Our target is a protein from the Streptomycetaceae that contains an RNA polymerase sigma-70 region 4 domain. The site we are looking at is mostly helical, with nonpolar side chains lying among charged and polar ones.

The target sequence is: MGTPGRTPGRTPGRQRRAVAGTRRDAEFAAFVAGAGGRLLHSALLLTGDRAAAERLLTAALARLYADWQHLLDGDDPYDRARTELFVRYAYRPWRRLRGGALDGLSARERLIITMRYFEGIGEEQTAALLGMGVERVGEIAAHSGARLRSRPARVGPRAARSRSRSRTASAVGR

We start from this 81-residue minibinder: MDLAELLLSGKATDEELKKAFKEFVKGFSSEYPDIDEKKLLKKLEEAVKEKNPKKAIIKLAKTLVKFLFKFMGYDDDFDDD

This is the structural model for those sequences.
Amino acid sequence: MGTPGRTPGRTPGRQRRAVAGTRRDAEFAAFVAGAGGRLLHSALLLTGDRAAAERLLTAALARLYADWQHLLDGDDPYDRARTELFVRYAYRPWRRLRGGALDGLSARERLIITMRYFEGIGEEQTAALLGMGVERVGEIAAHSGARLRSRPARVGPRAARSRSRSRTASAVGR
Amino acid sequence: MDLAELLLSGKATDEELKKAFKEFVKGFSSEYPDIDEKKLLKKLEEAVKEKNPKKAIIKLAKTLVKFLFKFMGYDDDFDDD
Repeated sequence: MGTPGRTPGRTPGRQRRAVAGTRRDAEFAAFVAGAGGRLLHSALLLTGDRAAAERLLTAALARLYADWQHLLDGDDPYDRARTELFVRYAYRPWRRLRGGALDGLSARERLIITMRYFEGIGEEQTAALLGMGVERVGEIAAHSGARLRSRPARVGPRAARSRSRSRTASAVGR
Repeated sequence: MDLAELLLSGKATDEELKKAFKEFVKGFSSEYPDIDEKKLLKKLEEAVKEKNPKKAIIKLAKTLVKFLFKFMGYDDDFDDD
């Protein structure tokens, strides 16, 4: 008899029972439920567009799901998903990125800002993942951050309306 | 056999798929107690009727991302036609 209802998103990559059947599906679903929101936020920062963020995150999660049976005790599924998301973003030929909280930044600038300031990844780890020099990562992060702080707040194309949280008349104004 | 193995085999019976989907939904609904499990199960079943296993996995992931958009409050238009 298992212990259902615990915070499954905290340990999905560390539960490594080699069990055939649907257990791996339950682990993946719990992982997405617990960690998917943070990954989605990264995808929105990177792309600035909901449709593009959906496509990017969908591709990353589909890859993670296809590889789920290969995760071992040492693997962190969040790190694997995050890396897949960032790598897919980095190697796509993005033409022009507009919108979102990072509007005006290039694809590389958005990636470095998201890794450094949203995910809190250190400069050395960021540089290693992107195949860049550490000093260059720091320069881009500082420059891009200064640009964001010096402009009017453009947090997304519209202010997010928390319809599911707003039980007041604010939803009526639509 | 997990859902990915069932889909890639191309030989899963309807009963095997239904069992795998129910377990899948239990994992997701434990984090979102207000979720309509029946609606999520139906959308997942529709996604995997795709006979190409790779497309079925992509549709499954897309369905989960759409639910994430809804539950994170980023887009209440998931239910718009």

Nothing here comes from experiment; the structures and the binding effects are all computational predictions. At the start, the binder meets the target through its N-terminus, its second and fourth helices, and the beginning of its acidic tail. Each trial mutates the best design so far, which we call the current lead.

The first trial is A61->M, and its predicted effect on binding, judged against the starting design, is a large improvement. Binder position 61 sits in helix 4, where alanine touches the target's T58, L61 and A62. Methionine keeps these neighbours and also reaches the target's F28 and Y65. Its long, flexible, nonpolar side chain probably fills space that alanine leaves empty. Nearby, binder F24 gains contact with target Y65 too. We carry M61 forward.

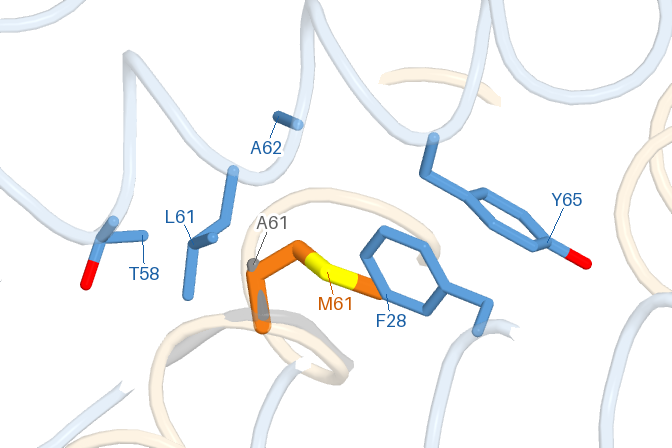
A61->M is shown with the old side chain in gray, the new one in orange, and target residues F28, T58, L61, A62 and Y65 in blue. Each close-up shows one of several predicted models, with close polar atoms joined by dashes; a bond that most other predictions lack is treated as absent in the text.

If we put F28->M into this binder, the target is predicted to find it a looser partner. The binder's F28, in helix 2, lies against target V32 and A33, whereas methionine touches A29 instead. These small side chains offer a shallow surface, which a broad ring may cover better than a thin chain can. We keep phenylalanine.

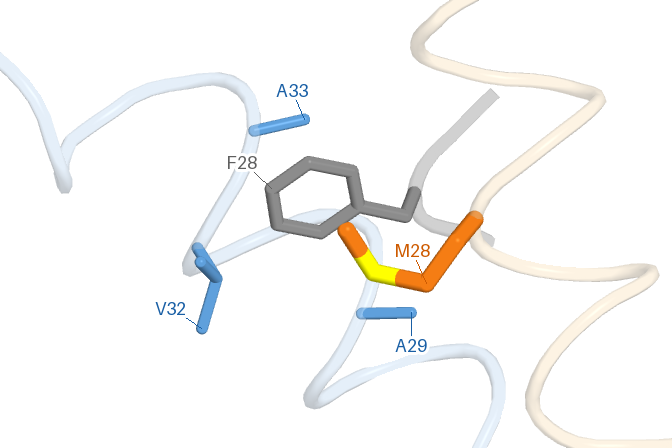
Binder mutation F28->M appears beside target A29, V32 and A33.

The V65->E variant is expected to bind far less tightly than the current lead. The binder's valine, in helix 4, rests against target E54 and L57. With glutamate, the binder cannot be placed reliably, so we have no new contacts to read. A plausible explanation is that a negative charge lands beside the acidic E54 while a compact nonpolar contact disappears. Valine stays.

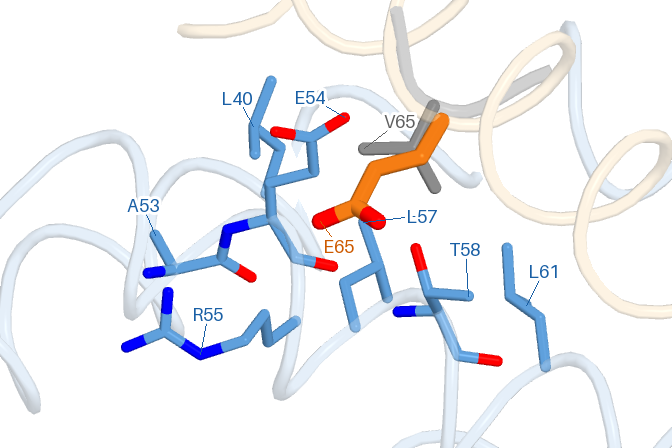
V65->E is laid onto the earlier design's pose, near target E54, L57 and T58.

Next comes D2->T, whose computed effect on binding is an improvement. In the binder's N-terminal loop, aspartate touches target G21 and sits close to the like charge of target D25. Threonine settles against D25 and also meets target Q69. Removing the repulsion probably lets this small, neutral residue fit more comfortably. T2 joins M61 in the current lead.

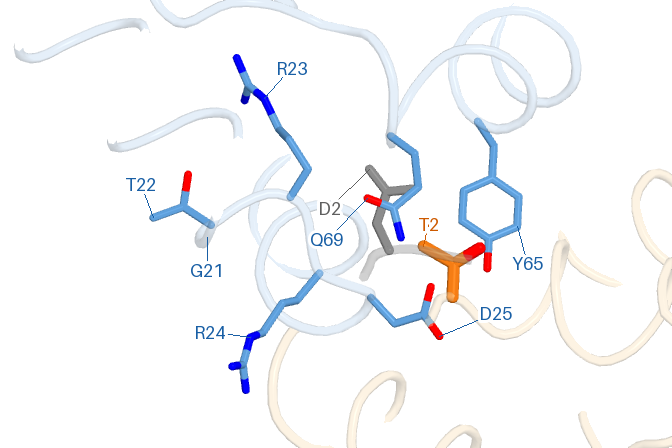
D2->T is shown with nearby target residues, including G21, D25 and Q69.

With F69->I, the target is predicted to find the binder an essentially unchanged partner. Phenylalanine, in binder helix 4, spans target L40, L44, R50 and E54. Isoleucine holds on to L40 and E54 only, and some packing elsewhere is lost too. The contacts do not explain why this costs so little, though a smaller hydrophobic residue may be enough here. The current lead keeps F69.

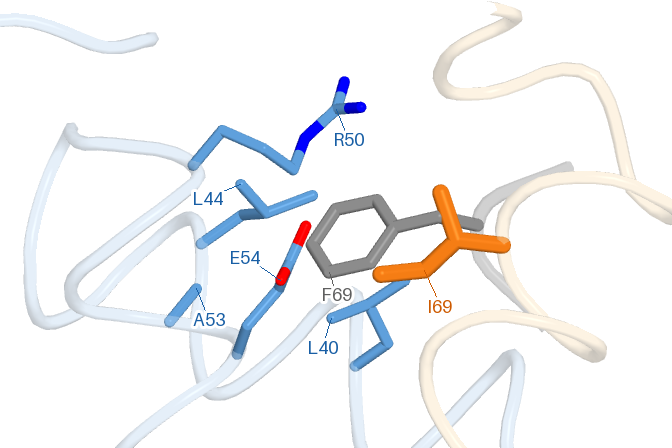
F69->I is seen among target L40, L44, R50, A53 and E54.

The D81->E variant is expected to bind about as well as the current lead. This is the binder's last residue, and neither acid makes a lasting contact with the target. The salt bridge from binder D75 to target R50 drops out with no apparent penalty. We leave the mutation behind.

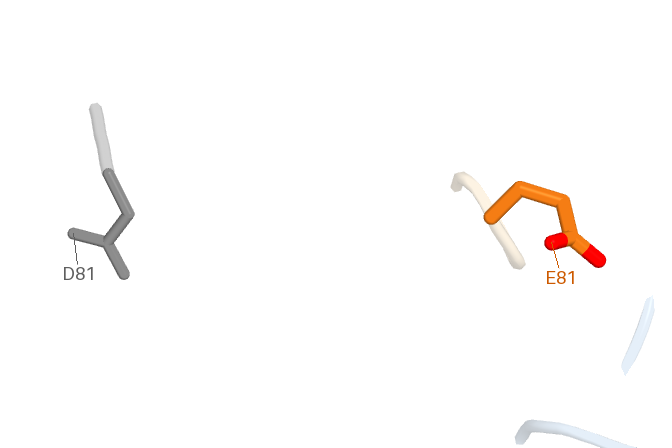
D81->E is shown with the old binder laid onto the new pose and no target residue close enough to draw.

For L3->R, the modelled effect on binding is a large reduction. Leucine, in binder helix 1, makes backbone hydrogen bonds with target D25 and Y65. Arginine lies against D25 and forms a salt bridge with it, but those backbone bonds vanish. Pairing opposite charges looks attractive, yet here it seems a poor trade for bonds that hold the main chain in place. L3 stays.

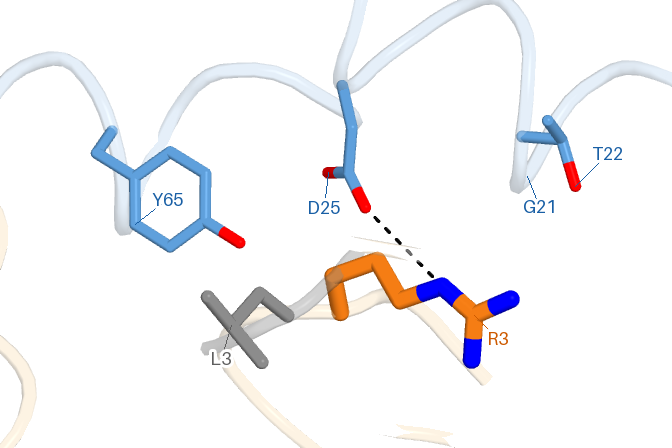
L3->R appears near target G21, T22, D25 and Y65, with the old binder laid onto the new pose.

If we introduce F28->D + D79->G, the target is predicted to find a far looser partner. In the current lead, binder F28 covers target A29, V32 and A33, while D79 in the binder's tail has no stable contact. The variant yields no trustworthy bound arrangement. Putting a charge against that nonpolar patch is the likelier cause, although this trial cannot separate the mutations. Neither is kept.

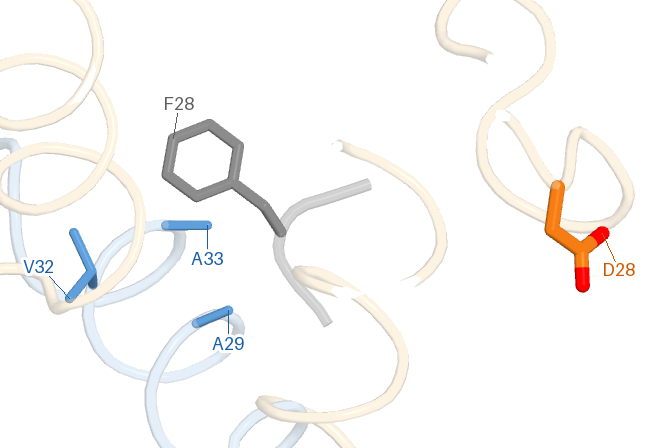
F28->D is laid onto the earlier design's pose, beside target A29, V32 and A33.

The F24->Y + S30->T variant is expected to bind less tightly than the current lead. Both positions are in binder helix 2. F24 nestles among target D25, F28, A29 and Y65; tyrosine retains most of that packing and hydrogen bonds to D25 and Y65. Binder S30 only grazes target A30, and threonine has no consistent contact. Perhaps the new bonds fail to repay the cost of taking a hydroxyl out of water, but either mutation could be responsible. We discard both.

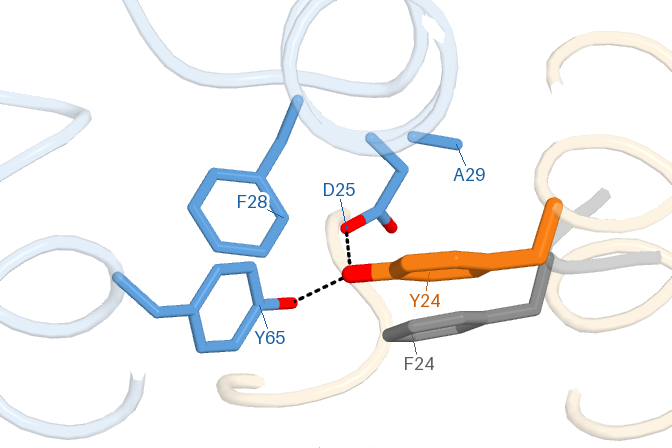
F24->Y is shown with target D25, F28, A29 and Y65.

The predicted effect of E5->T + D79->T is neutral. In binder helix 1, glutamate leans on target Q69, and threonine hydrogen bonds to it instead, apparently an even exchange. Binder position 79 still has no regular partner. Binder F28 loses touch with target V32, and the salt bridge to target R50 goes again. The current lead is unchanged.

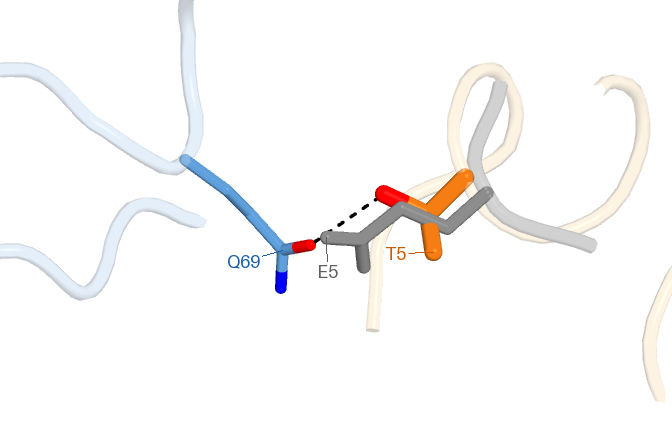
E5->T appears next to target Q69.

With F24->N, the target is expected to find the binder a much looser partner. Where phenylalanine fits against target D25, F28, A29 and Y65, asparagine merely brushes D25 and Y65. Binder I57 also loses its contact with target Y65. This mutation comes alone, so we can assign it the loss: asparagine is probably too short and polar for this spot. We do not keep it.

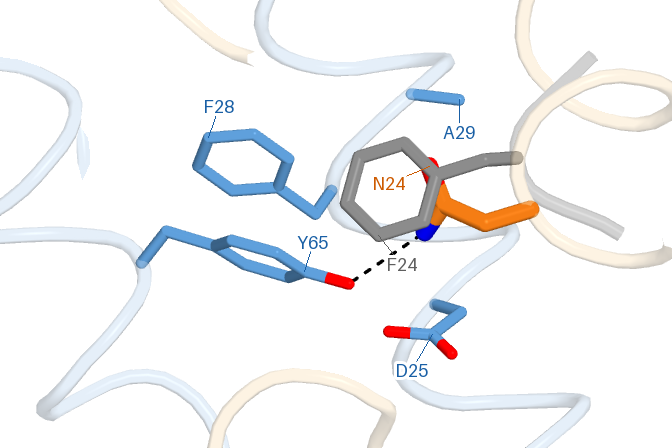
F24->N is seen alongside target D25, F28, A29 and Y65.

The T2->Y variant is predicted to bind less tightly than the current lead. Threonine touches target D25 and Q69, while tyrosine lies along target A18, G21 and T22 and makes a backbone hydrogen bond with D25. These new contacts do not by themselves explain the decline, though the bulky ring may shift the binder's N-terminus into a less favorable position. T2 stays.

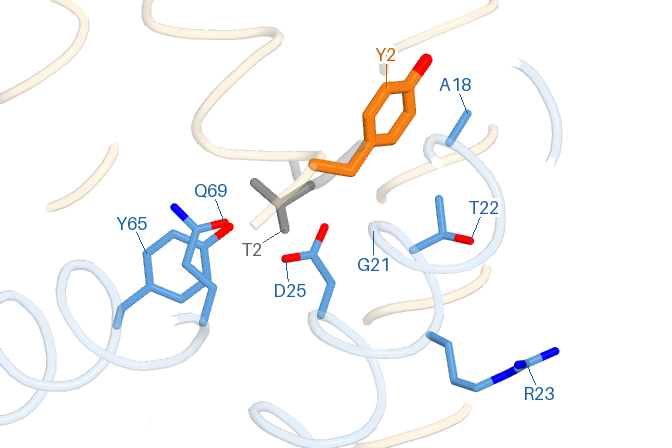
T2->Y is shown with target residues including A18, G21, T22, D25 and Q69.

For F24->I + M72->H, the computed effect on binding is an improvement. Isoleucine keeps contact with target D25 and A29 but gives up target F28 and Y65. Histidine, in binder helix 4, sits against target G37 just as methionine does. Meanwhile, target Y65 gains binder T2 as a neighbour and loses binder I57. The contacts offer no clear reason for the gain, and we cannot credit either mutation alone. Both go into the current lead.

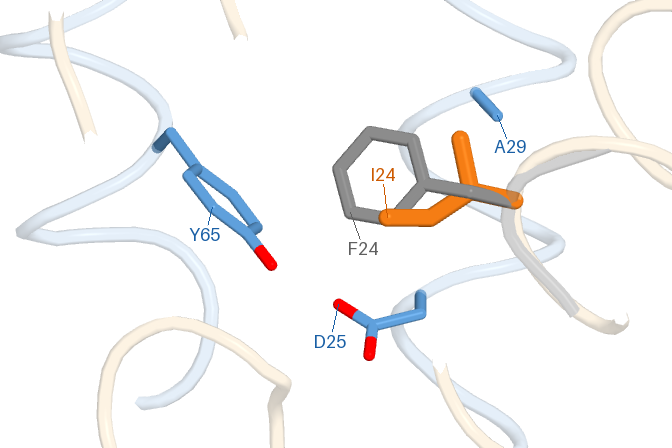
F24->I appears with target D25, A29 and Y65, the old binder laid onto the new pose.

If we make F71->E + Y74->M, the target is predicted to find much the same partner. Binder position 71, in helix 4, has no persistent target contact either way. In the following loop, Y74 touches target L40 and L44 and makes a backbone hydrogen bond with target R50. Methionine loses that bond but covers both leucines and target H41, which may compensate. Neither mutation is carried forward.

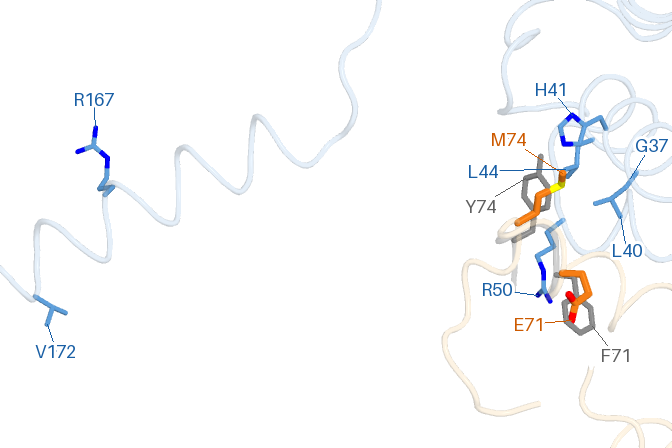
F71->E + Y74->M is shown with target residues including L40, H41, L44 and R50.

The D77->S variant is expected to bind about as well as the current lead. Neither residue at this position in the binder's tail engages the target steadily. Binder T2 loses its contact with target Y65, at no evident cost. We keep D77.

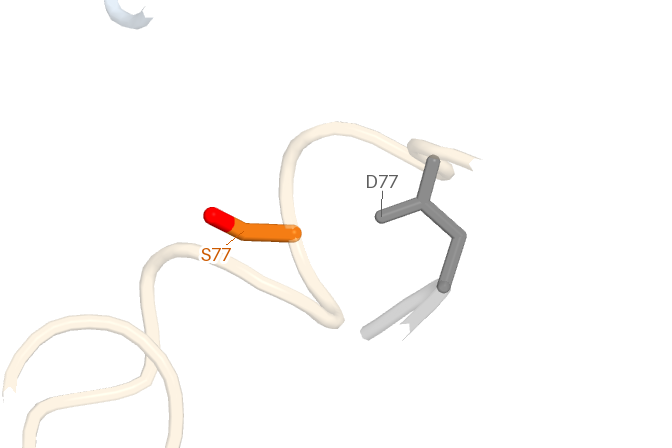
D77->S is shown with the old binder laid onto the new pose and no target residue within drawing distance.

The best design overall therefore carries D2->T + F24->I + A61->M + M72->H. Its interface is modelled with confidence, and it is predicted to bind far better than the starting design.

Its sequence is: MTLAELLLSGKATDEELKKAFKEIVKGFSSEYPDIDEKKLLKKLEEAVKEKNPKKAIIKLMKTLVKFLFKFHGYDDDFDDD

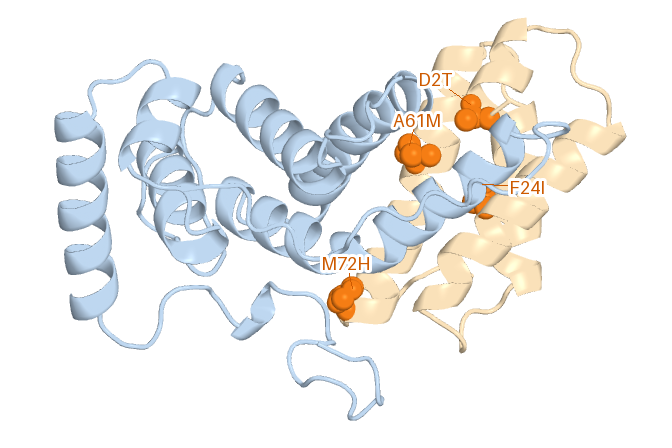
The whole final complex has the target in pale blue, the binder in pale orange, and the side chains that differ from the start as orange spheres.

So what does this target want from a binder? The predictions favor a nonpolar face built from helices 2 and 4. That means a long hydrophobic residue at binder position 61, reaching target F28 and Y65, and valine rather than an acid at binder position 65, beside target E54. At binder position 28 they favor phenylalanine over methionine, and probably over a charge. Binder position 24 seems to want a hydrophobic side chain rather than a polar one, with isoleucine doing best when accompanied by histidine at 72.

At the binder's N-terminus, the predictions favor a small, neutral residue at position 2, avoiding both an acid and a bulky ring. They also prefer leucine to arginine at position 3, preserving the backbone hydrogen bonds to target D25 and Y65. Binder positions 69 and 74 appear to tolerate the other nonpolar residues tried, and the far end of the tail seems to matter little.